# A helical minibinder against a Streptomyces SMI1/KNR4 family protein

The starting design is an 85-residue minibinder that lays two helices across an SMI1/KNR4 family protein from Streptomyces. Nothing here has been assayed: the structures and all effects on binding are computed.

Target sequence: MTIESAGVDWLESLANAVDWGTKRVLQVDWTGVEGRLGYRLPSDYKRLVERFGKGTFDDGYIDLHAPEDLAAWASFHEQTGALPWASNDQELLLCWVTDAADPDTWPVCVMEVSEDDGDRFECTATELILQMLTDPQHPHTIPADYTSHWFVPEGSPYRLAPPGF

Starting binder: GEEELEEFKERIREIQLIFFRFYFRIMRALRKAARAMPDKNGEGYRFIIALRQIWDRLFLEILRLFNEIVEEEEEEEEEEERRRR

This is the structural model for those sequences.
């Protein structure tokens, strides 16, 4: 049984790390998305997407997928048992291993696109992103010359102004 | 038959892997170009990020088309199996 870390809000930690101060809540038709997939998605991912939406972290080191596009990966998911929710330009997919009925228990994994397995992590999608951007000890951490971090939503006019804009 | 369908799916998978490699190669090149832009609020950076988003959209449409091709082949095989009874 995993003991949950007290007091850690990974979504707020990520938002602070990339200077993303807006508390916006994007409207997503989760019933429609999950109906097309045939299963439920992790509640962490729903919060992440409602806060950030589809977009890119740090020039595209991590590209967060839209929930409406998850089904495009059906062939990969069927082959591997892993559902991609983000990508990294080192030919890596950030996925859930969908091996249980309760999606909140799915581990995340970082997989090379040509492999059937990868590195598993017992954490949420939000936590994995934060670790890849900020933790120099993480196996898939961003290059050390990235000394600040940011997020660019899809369709934005590029680097957004501080919250409220 | 079943063997022909499996071989078809394997061939589609091989073609998809080729597209994955091009997808990532272009995405990486565009990130390196974006990294090289000194002004992350400038038009050059904005253009590069937009190109990444356009390429990503195209790639997702290609993945969707492959799913449809496989689904159509599966439906045709199911109809043939019903008729052979």
């Amino acid at each position: 049984m995993t003991i949950e870390s007290a007091g850690v809000d990974w979504l707020e930690s990520l938002a602070n790390a990339v200077d993303w101060g807006t508390k916006r809540v994007l409207q997503v038709d989760w019933t429609g998305v999950e109906g097309r997939l045939g299963y439920r998605l992790p509640s962490d991912y729903k919060r992440l997407v409602e806060r950030f939406g589809k977009g890119t972290f740090d020039d595209g080191y991590i590209d967060l997928h839209a929930p409406e596009d998850l089904a495009a990966w059906a062939s990969f998911h069927e082959q591997t048992g892993a559902l991609p929710w983000a990508s990294n330009d080192q030919e890596l997919l950030l996925c859930w291993v969908t091996d249980a009925a309760d999606p909140d228990t799915w581990p995340v994994c970082v997989m090379e696109v040509s492999e059937d397995d990868g590195d598993r992590f017992e954490c949420t999608a939000t936590e994995l992103i934060l670790q890849m951007l900020t933790d120099p000890q993480h196996p898939h951490t961003i290059p050390a010359d990235y000394t600040s971090h940011w997020f660019v939503p899809e369709g934005s006019p590029y680097r957004l102004a501080p919250p409220g804009f | 038959g079943e063997e022909e369908l499996e071989e078809f799916k394997e061939r589609i998978r091989e073609i998809q892997l080729i597209f994955f490699r091009f997808y990532f190669r272009i995405m990486r090149a565009l990130r390196k170009a974006a990294r090289a832009m000194p002004d992350k609020n400038g038009e050059g950076y904005r253009f590069i990020i937009a190109l990444r988003q356009i390429w990503d959209r195209l790639f997702l449409e290609i993945l969707r088309l492959f799913n449809e091709i496989v689904e159509e082949e599966e439906e045709e095989e199911e109809e043939e199996e019903r008729r052979r009874r």

The binder's F20, F24, F59 and L63 cover a surface that includes target W73, L93 and V113. Around them, arginines and a lysine pair with acidic residues such as target D59, D63, D89 and E91. Below, residues belong to the binder unless labelled as the target's.

## The polar rim and the hydrophobic centre

The first variant combines R52G and L63T. R52 pairs with target D63 and hydrogen-bonds to the backbone of target G60, while L63 rests on target A72 and W73. Predicted binding is greatly diminished, and the binder cannot be placed reliably. Lost contacts and poorer helix-forming residues may both contribute.

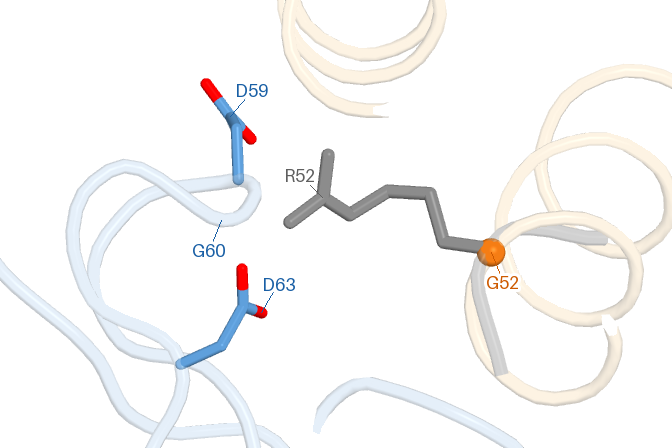
R52G near target D59, G60 and D63, overlaid on the earlier pose, with the old side chain gray, the new one orange and target residues blue. Each close-up shows one of several predicted models, with close polar atoms joined by dashes; the text counts only contacts that most of the models share.

Next come L17I, K40P and L60N. L17 touches target S114, K40 meets target D59 and W150, and L60 lies against target D69. The modelled bond is weaker than in the starting design. I17 and N60 keep those neighbours, but P40 moves to target R159, so the missing salt bridge to target D59 may matter.

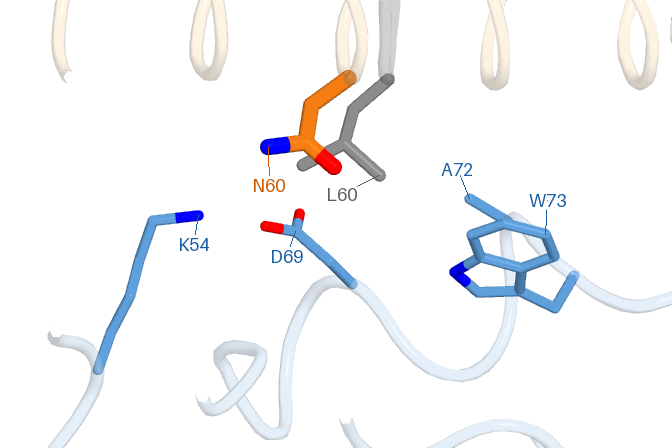
L60N beside target D69, A72 and W73.

F24L, K40Q and R52V alter the ring nestled among target S87, N88, D89, E91, L93 and V113, plus the partners of target D59 and D63. Incorporating them is predicted to reduce affinity sharply. The pose shifts, L24 reaches only target E91, and both salt bridges disappear. Leucine probably cannot fill the ring's space.

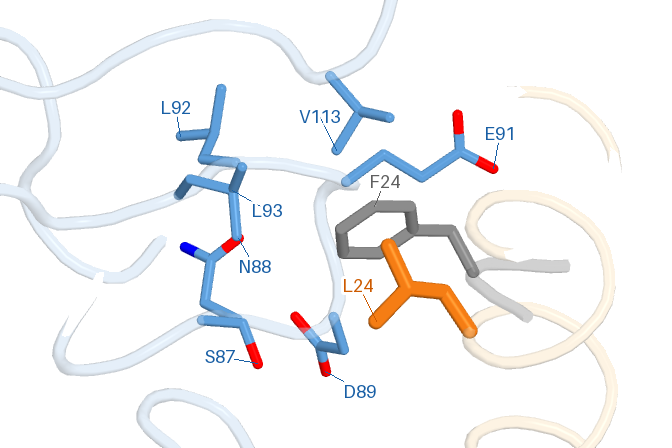
F24L among target S87, N88, D89, E91, L93 and V113.

R13L, R35N and M37L replace an arginine hydrogen-bonded to target Q79, another paired with target D145, and a loop methionine with no lasting contact. With these in place, the binder is predicted to outbind the start, and this becomes the best design so far. L13 settles on target F76 and T80, N35 hydrogen-bonds to target D59, and L37 stays unengaged. F20 also gains target F76, and K9 pairs with target E78. Covering the target's aromatic ring plausibly helps, though no mutation is tested alone.

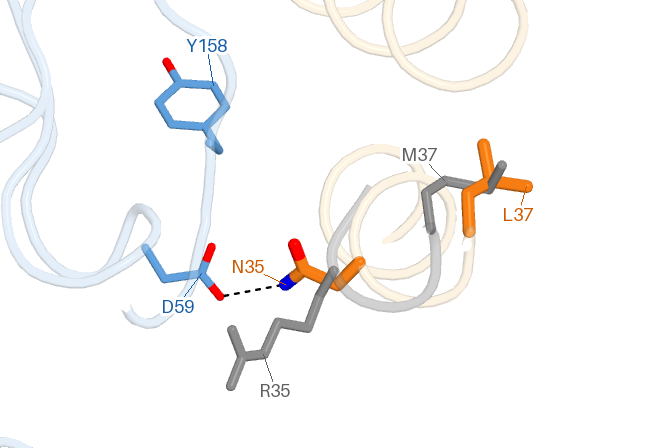
R35N and M37L with target D59 and Y158, the old binder overlaid on the new pose.

## The target helix and the acidic loops

On that new background come K9L, L60W and N67T. K9 pairs with target E78, L60 touches target D69, and N67 hydrogen-bonds to target A71, A72 and S75. Computed binding falls steeply. W60 adds target H65 and W73, but L9 disengages and T67 only grazes target A72. The added bulk apparently cannot repay the lost polar bonds.

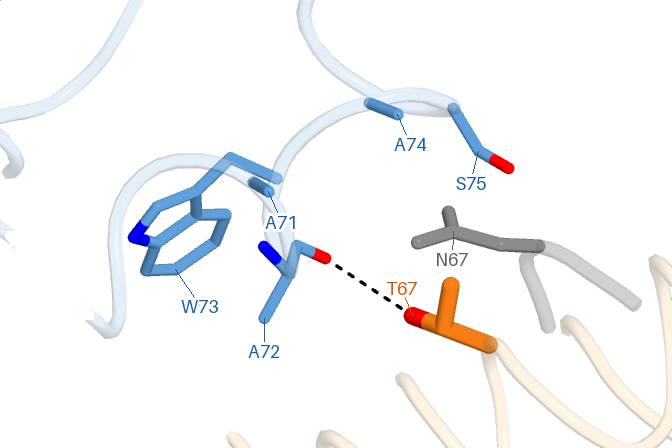
N67T beside target residues A71 to S75.

R31H and I49M change an arginine bridging target D59 and D89 and an isoleucine skimming target S156 and P157. The predicted bond is far weaker than in the best design so far. H31 hydrogen-bonds to target D58 and D89, while M49 finds no steady partner. A mostly neutral histidine likely suits this acidic patch less well.

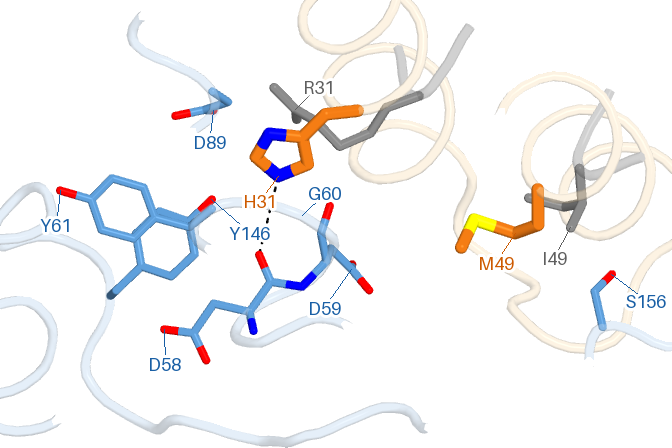
R31H and I49M with target D58, D59, D89 and S156.

K9T, F24N and R52V replace the partner of target E78, the ring against target L93 and V113, and the partner of target D63. They are expected to reduce affinity greatly. T9 hydrogen-bonds to target Q79, N24 retains only target E91, and V52 loses contact, suggesting costs in both burial and charge pairing.

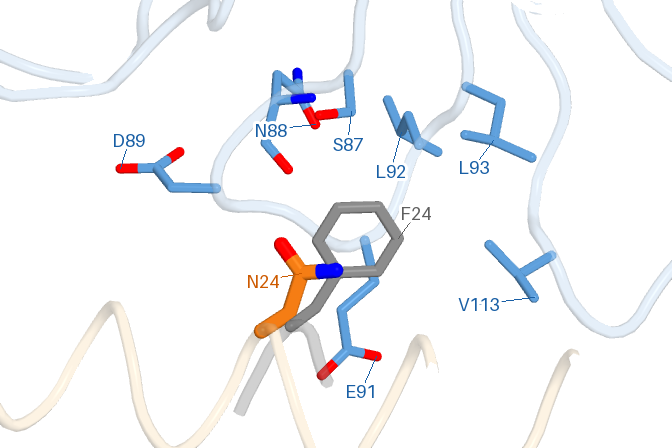
F24N among target S87, E91, L93 and V113.

N35P and V70Y affect the hydrogen bond to target D59 and a faint contact with target S75 and E78. In the model, this binder badly underperforms the best design so far. Y70 gains a hydrogen bond to target Q79, but P35 lets go of the target and may distort the first helix.

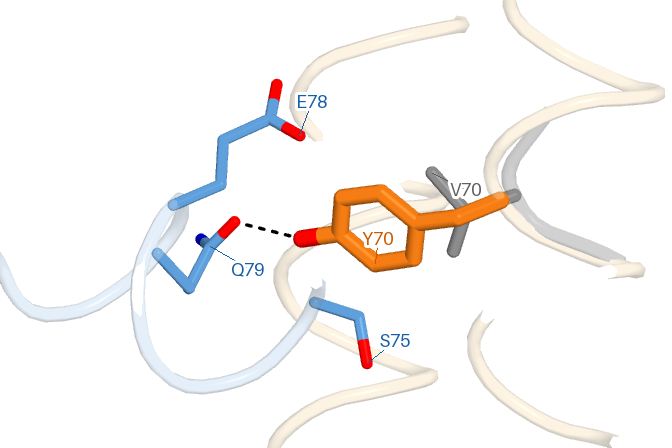
V70Y beside target S75, E78 and Q79.

K9Q and F20Y change the lysine at target E78 and the ring against target W73, F76, L93 and V113. Predicted binding is diminished. The pose shifts, Q9 disengages, and Y20 loses target F76 and L93. A hydroxyl may be unwelcome in this greasy spot, although the lost salt bridge could also be responsible.

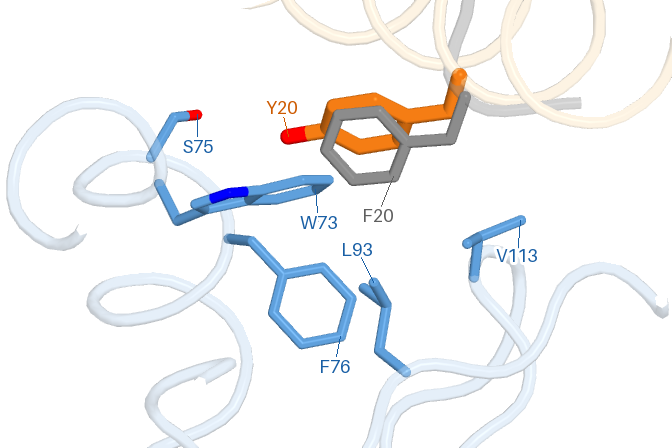
F20Y among target W73, F76, L93 and V113.

L17H, R21E and L60I alter two neighbours of target V113 and one of target D69. The modelled bond is much weaker than in the best design so far. I60 keeps its contact, but H17 and E21 lose theirs as the binder moves. Histidine and glutamate probably cover the target's valine poorly.

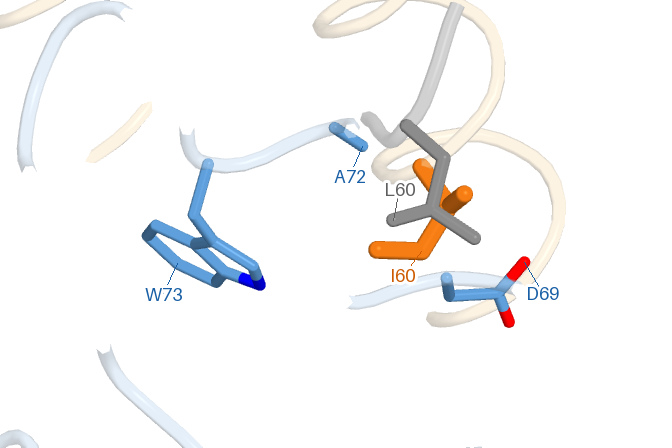
L60I beside target D69, A72 and W73.

## The binder loop and the aromatic contacts

K40P and F66L replace residues that only brush target R159 and S75, respectively. Incorporating them is predicted to cut affinity severely. P40 rests on target R159, L66 remains marginal, and Q16 loses its hydrogen bond to target S75. These small changes do not explain so large a drop.

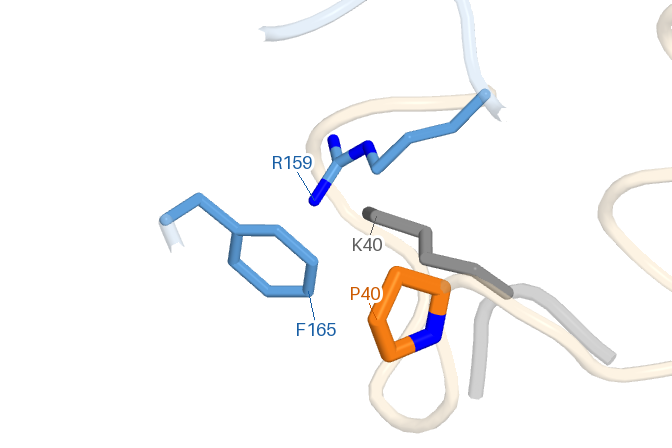
K40P near target R159 and F165.

L13F, N41S and L63F change the leucine on target F76 and T80, an unengaged loop residue, and the leucine on target A72 and W73. Computed binding is greatly diminished. F13 meets target F76 and Q79, S41 stays free, and F63 keeps the leucine's neighbours. However, F20 loses target L93 and F59 loses target W73, so the larger rings may prop the interface open.

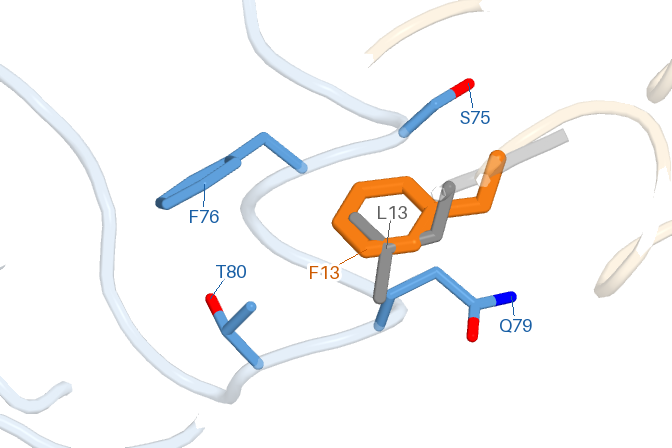
L13F beside target F76, Q79 and T80.

R31H returns with N41W, changing the bridge to target D59 and D89 and the same free loop position. The predicted bond is far weaker than in the best design so far. H31 makes hydrogen bonds in place of salt bridges, W41 reaches target L160, and L13 leaves target F76 and T80. Both histidine variants suggest that position 31 needs its charge.

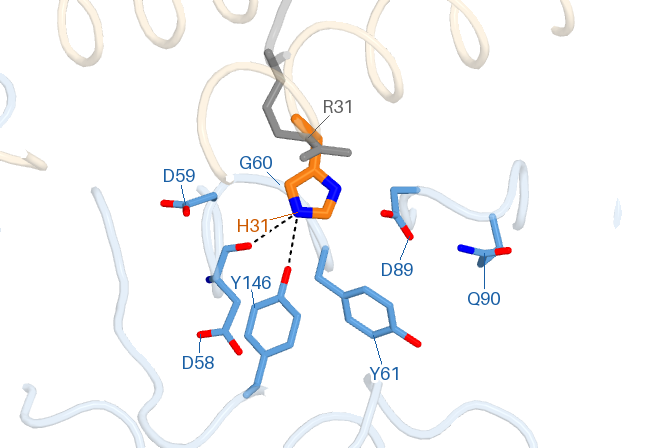
R31H among target D58, D59, Y61, D89 and Y146.

E10Y and F24L alter a glutamate skirting target Q79 and the ring beside target L93 and V113. With them in place, the binder is predicted to fall far short of the best design so far. Y10 remains peripheral, while L24 again keeps only target E91, making the missing ring the likelier cause.

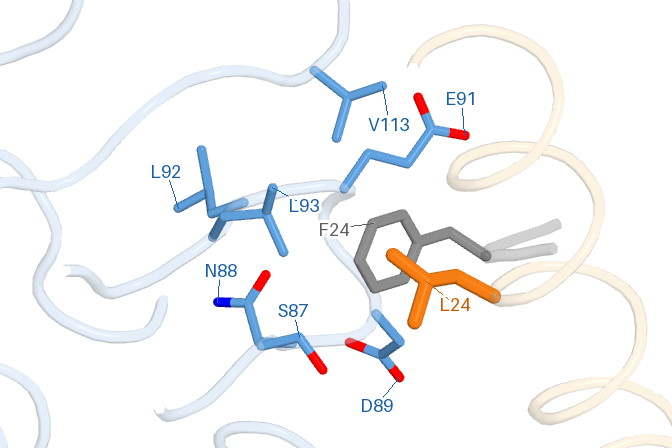
F24L with target N88, D89, E91, L93 and V113.

## Charged edges and their nonpolar neighbours

R25K, R28G and R64L replace two arginines paired with target E91 and one paired with target D69. They are expected to lower affinity sharply. K25 disengages, G28 hardly reaches target D89, and L64 keeps only target A72. The lost salt bridges probably matter, and glycine may also loosen the helix.

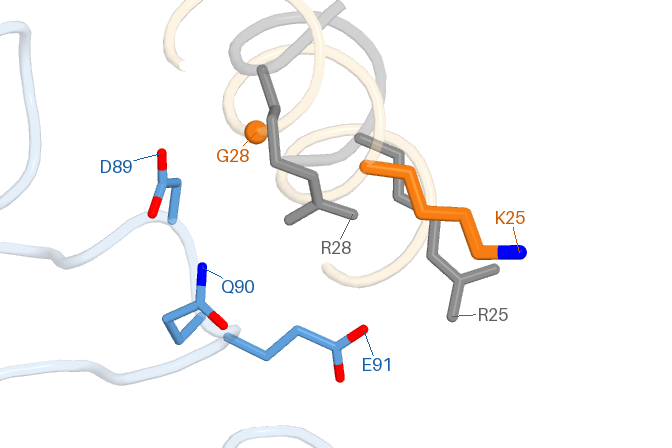
R28G and R25K near target D89, Q90 and E91.

K9D, Y45T and R64V change the partner of target E78, a ring on target P157 and Y158, and the partner of target D69. Modelled binding is diminished. D9 still touches target Q79 and V64 target A72, but both salt bridges and the tyrosine's contacts are gone. Any of these losses could contribute.

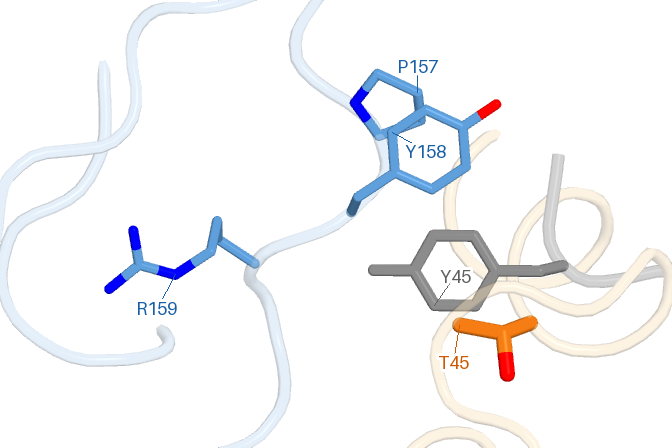
Y45T near target P157, Y158 and R159.

L17I and E74R alter a leucine on target V113 and a glutamate close to target E78. The predicted bond is stronger than in the best design so far, and both mutations carry forward. I17 keeps its contact, R74 forms a salt bridge with target E78, and R52 switches from target D63 to target D89. Turning repulsion into attraction is the likeliest explanation, though E74R is not isolated.

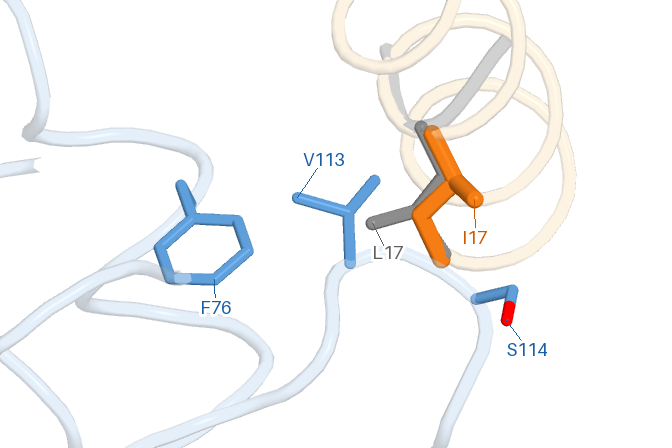
L17I beside target F76, V113 and S114.

L13I, F24W and L63E change residues lying against target F76, L93 and W73, respectively. This binder is predicted to underperform the updated design by a wide margin. No dependable pose emerges, so contacts offer no explanation. Tryptophan may be too large, and glutamate may be costly to bury.

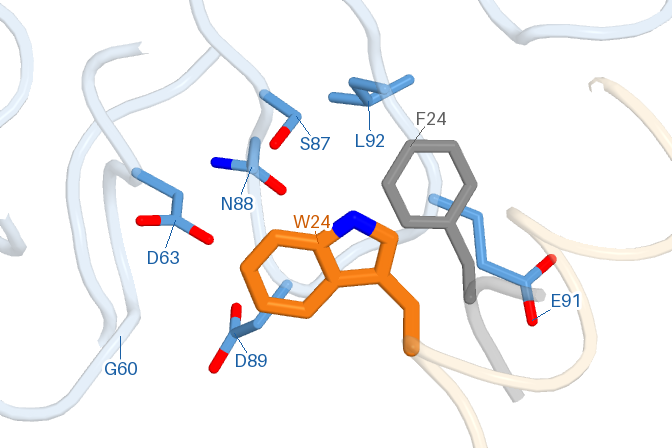
F24W with target S87, N88, D89 and E91.

## The interface as a whole

The best design overall carries R13L, L17I, R35N, M37L and E74R, and its interface is predicted with confidence.

Final binder: GEEELEEFKERILEIQIIFFRFYFRIMRALRKAANALPDKNGEGYRFIIALRQIWDRLFLEILRLFNEIVEEEREEEEEEERRRR

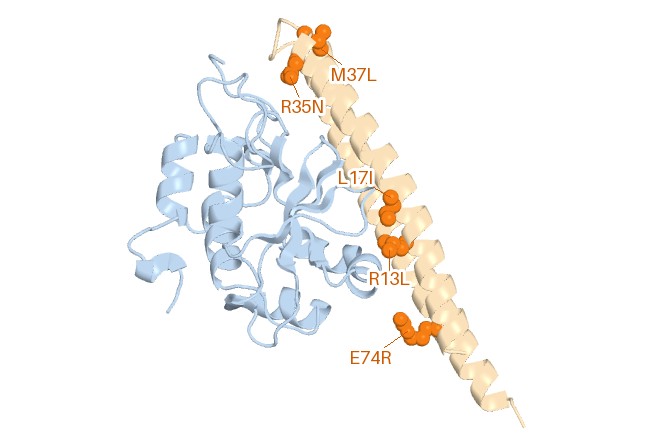
The final complex, with the target pale blue, the binder pale orange and side chains that differ from the start as orange spheres.

The predictions favor a closely fitted hydrophobic centre: phenylalanines at binder positions 20 and 24, leucines at 13 and 63, and an aliphatic residue at 17, together covering target W73, F76, L93 and V113. Around it they favor positive charges, with K9 and R74 at target E78, R21, R25 and R28 at target E91, R31 and R52 at target D89, and R64 at target D69. N35 and N67 supply hydrogen bonds.

Because the mutations come in groups, each preference is an inference. The models argue against shrinking F24, enlarging the central leucines, making the centre more polar, putting glycine or proline in the helices, and giving up the rim's salt bridges for extra bulk.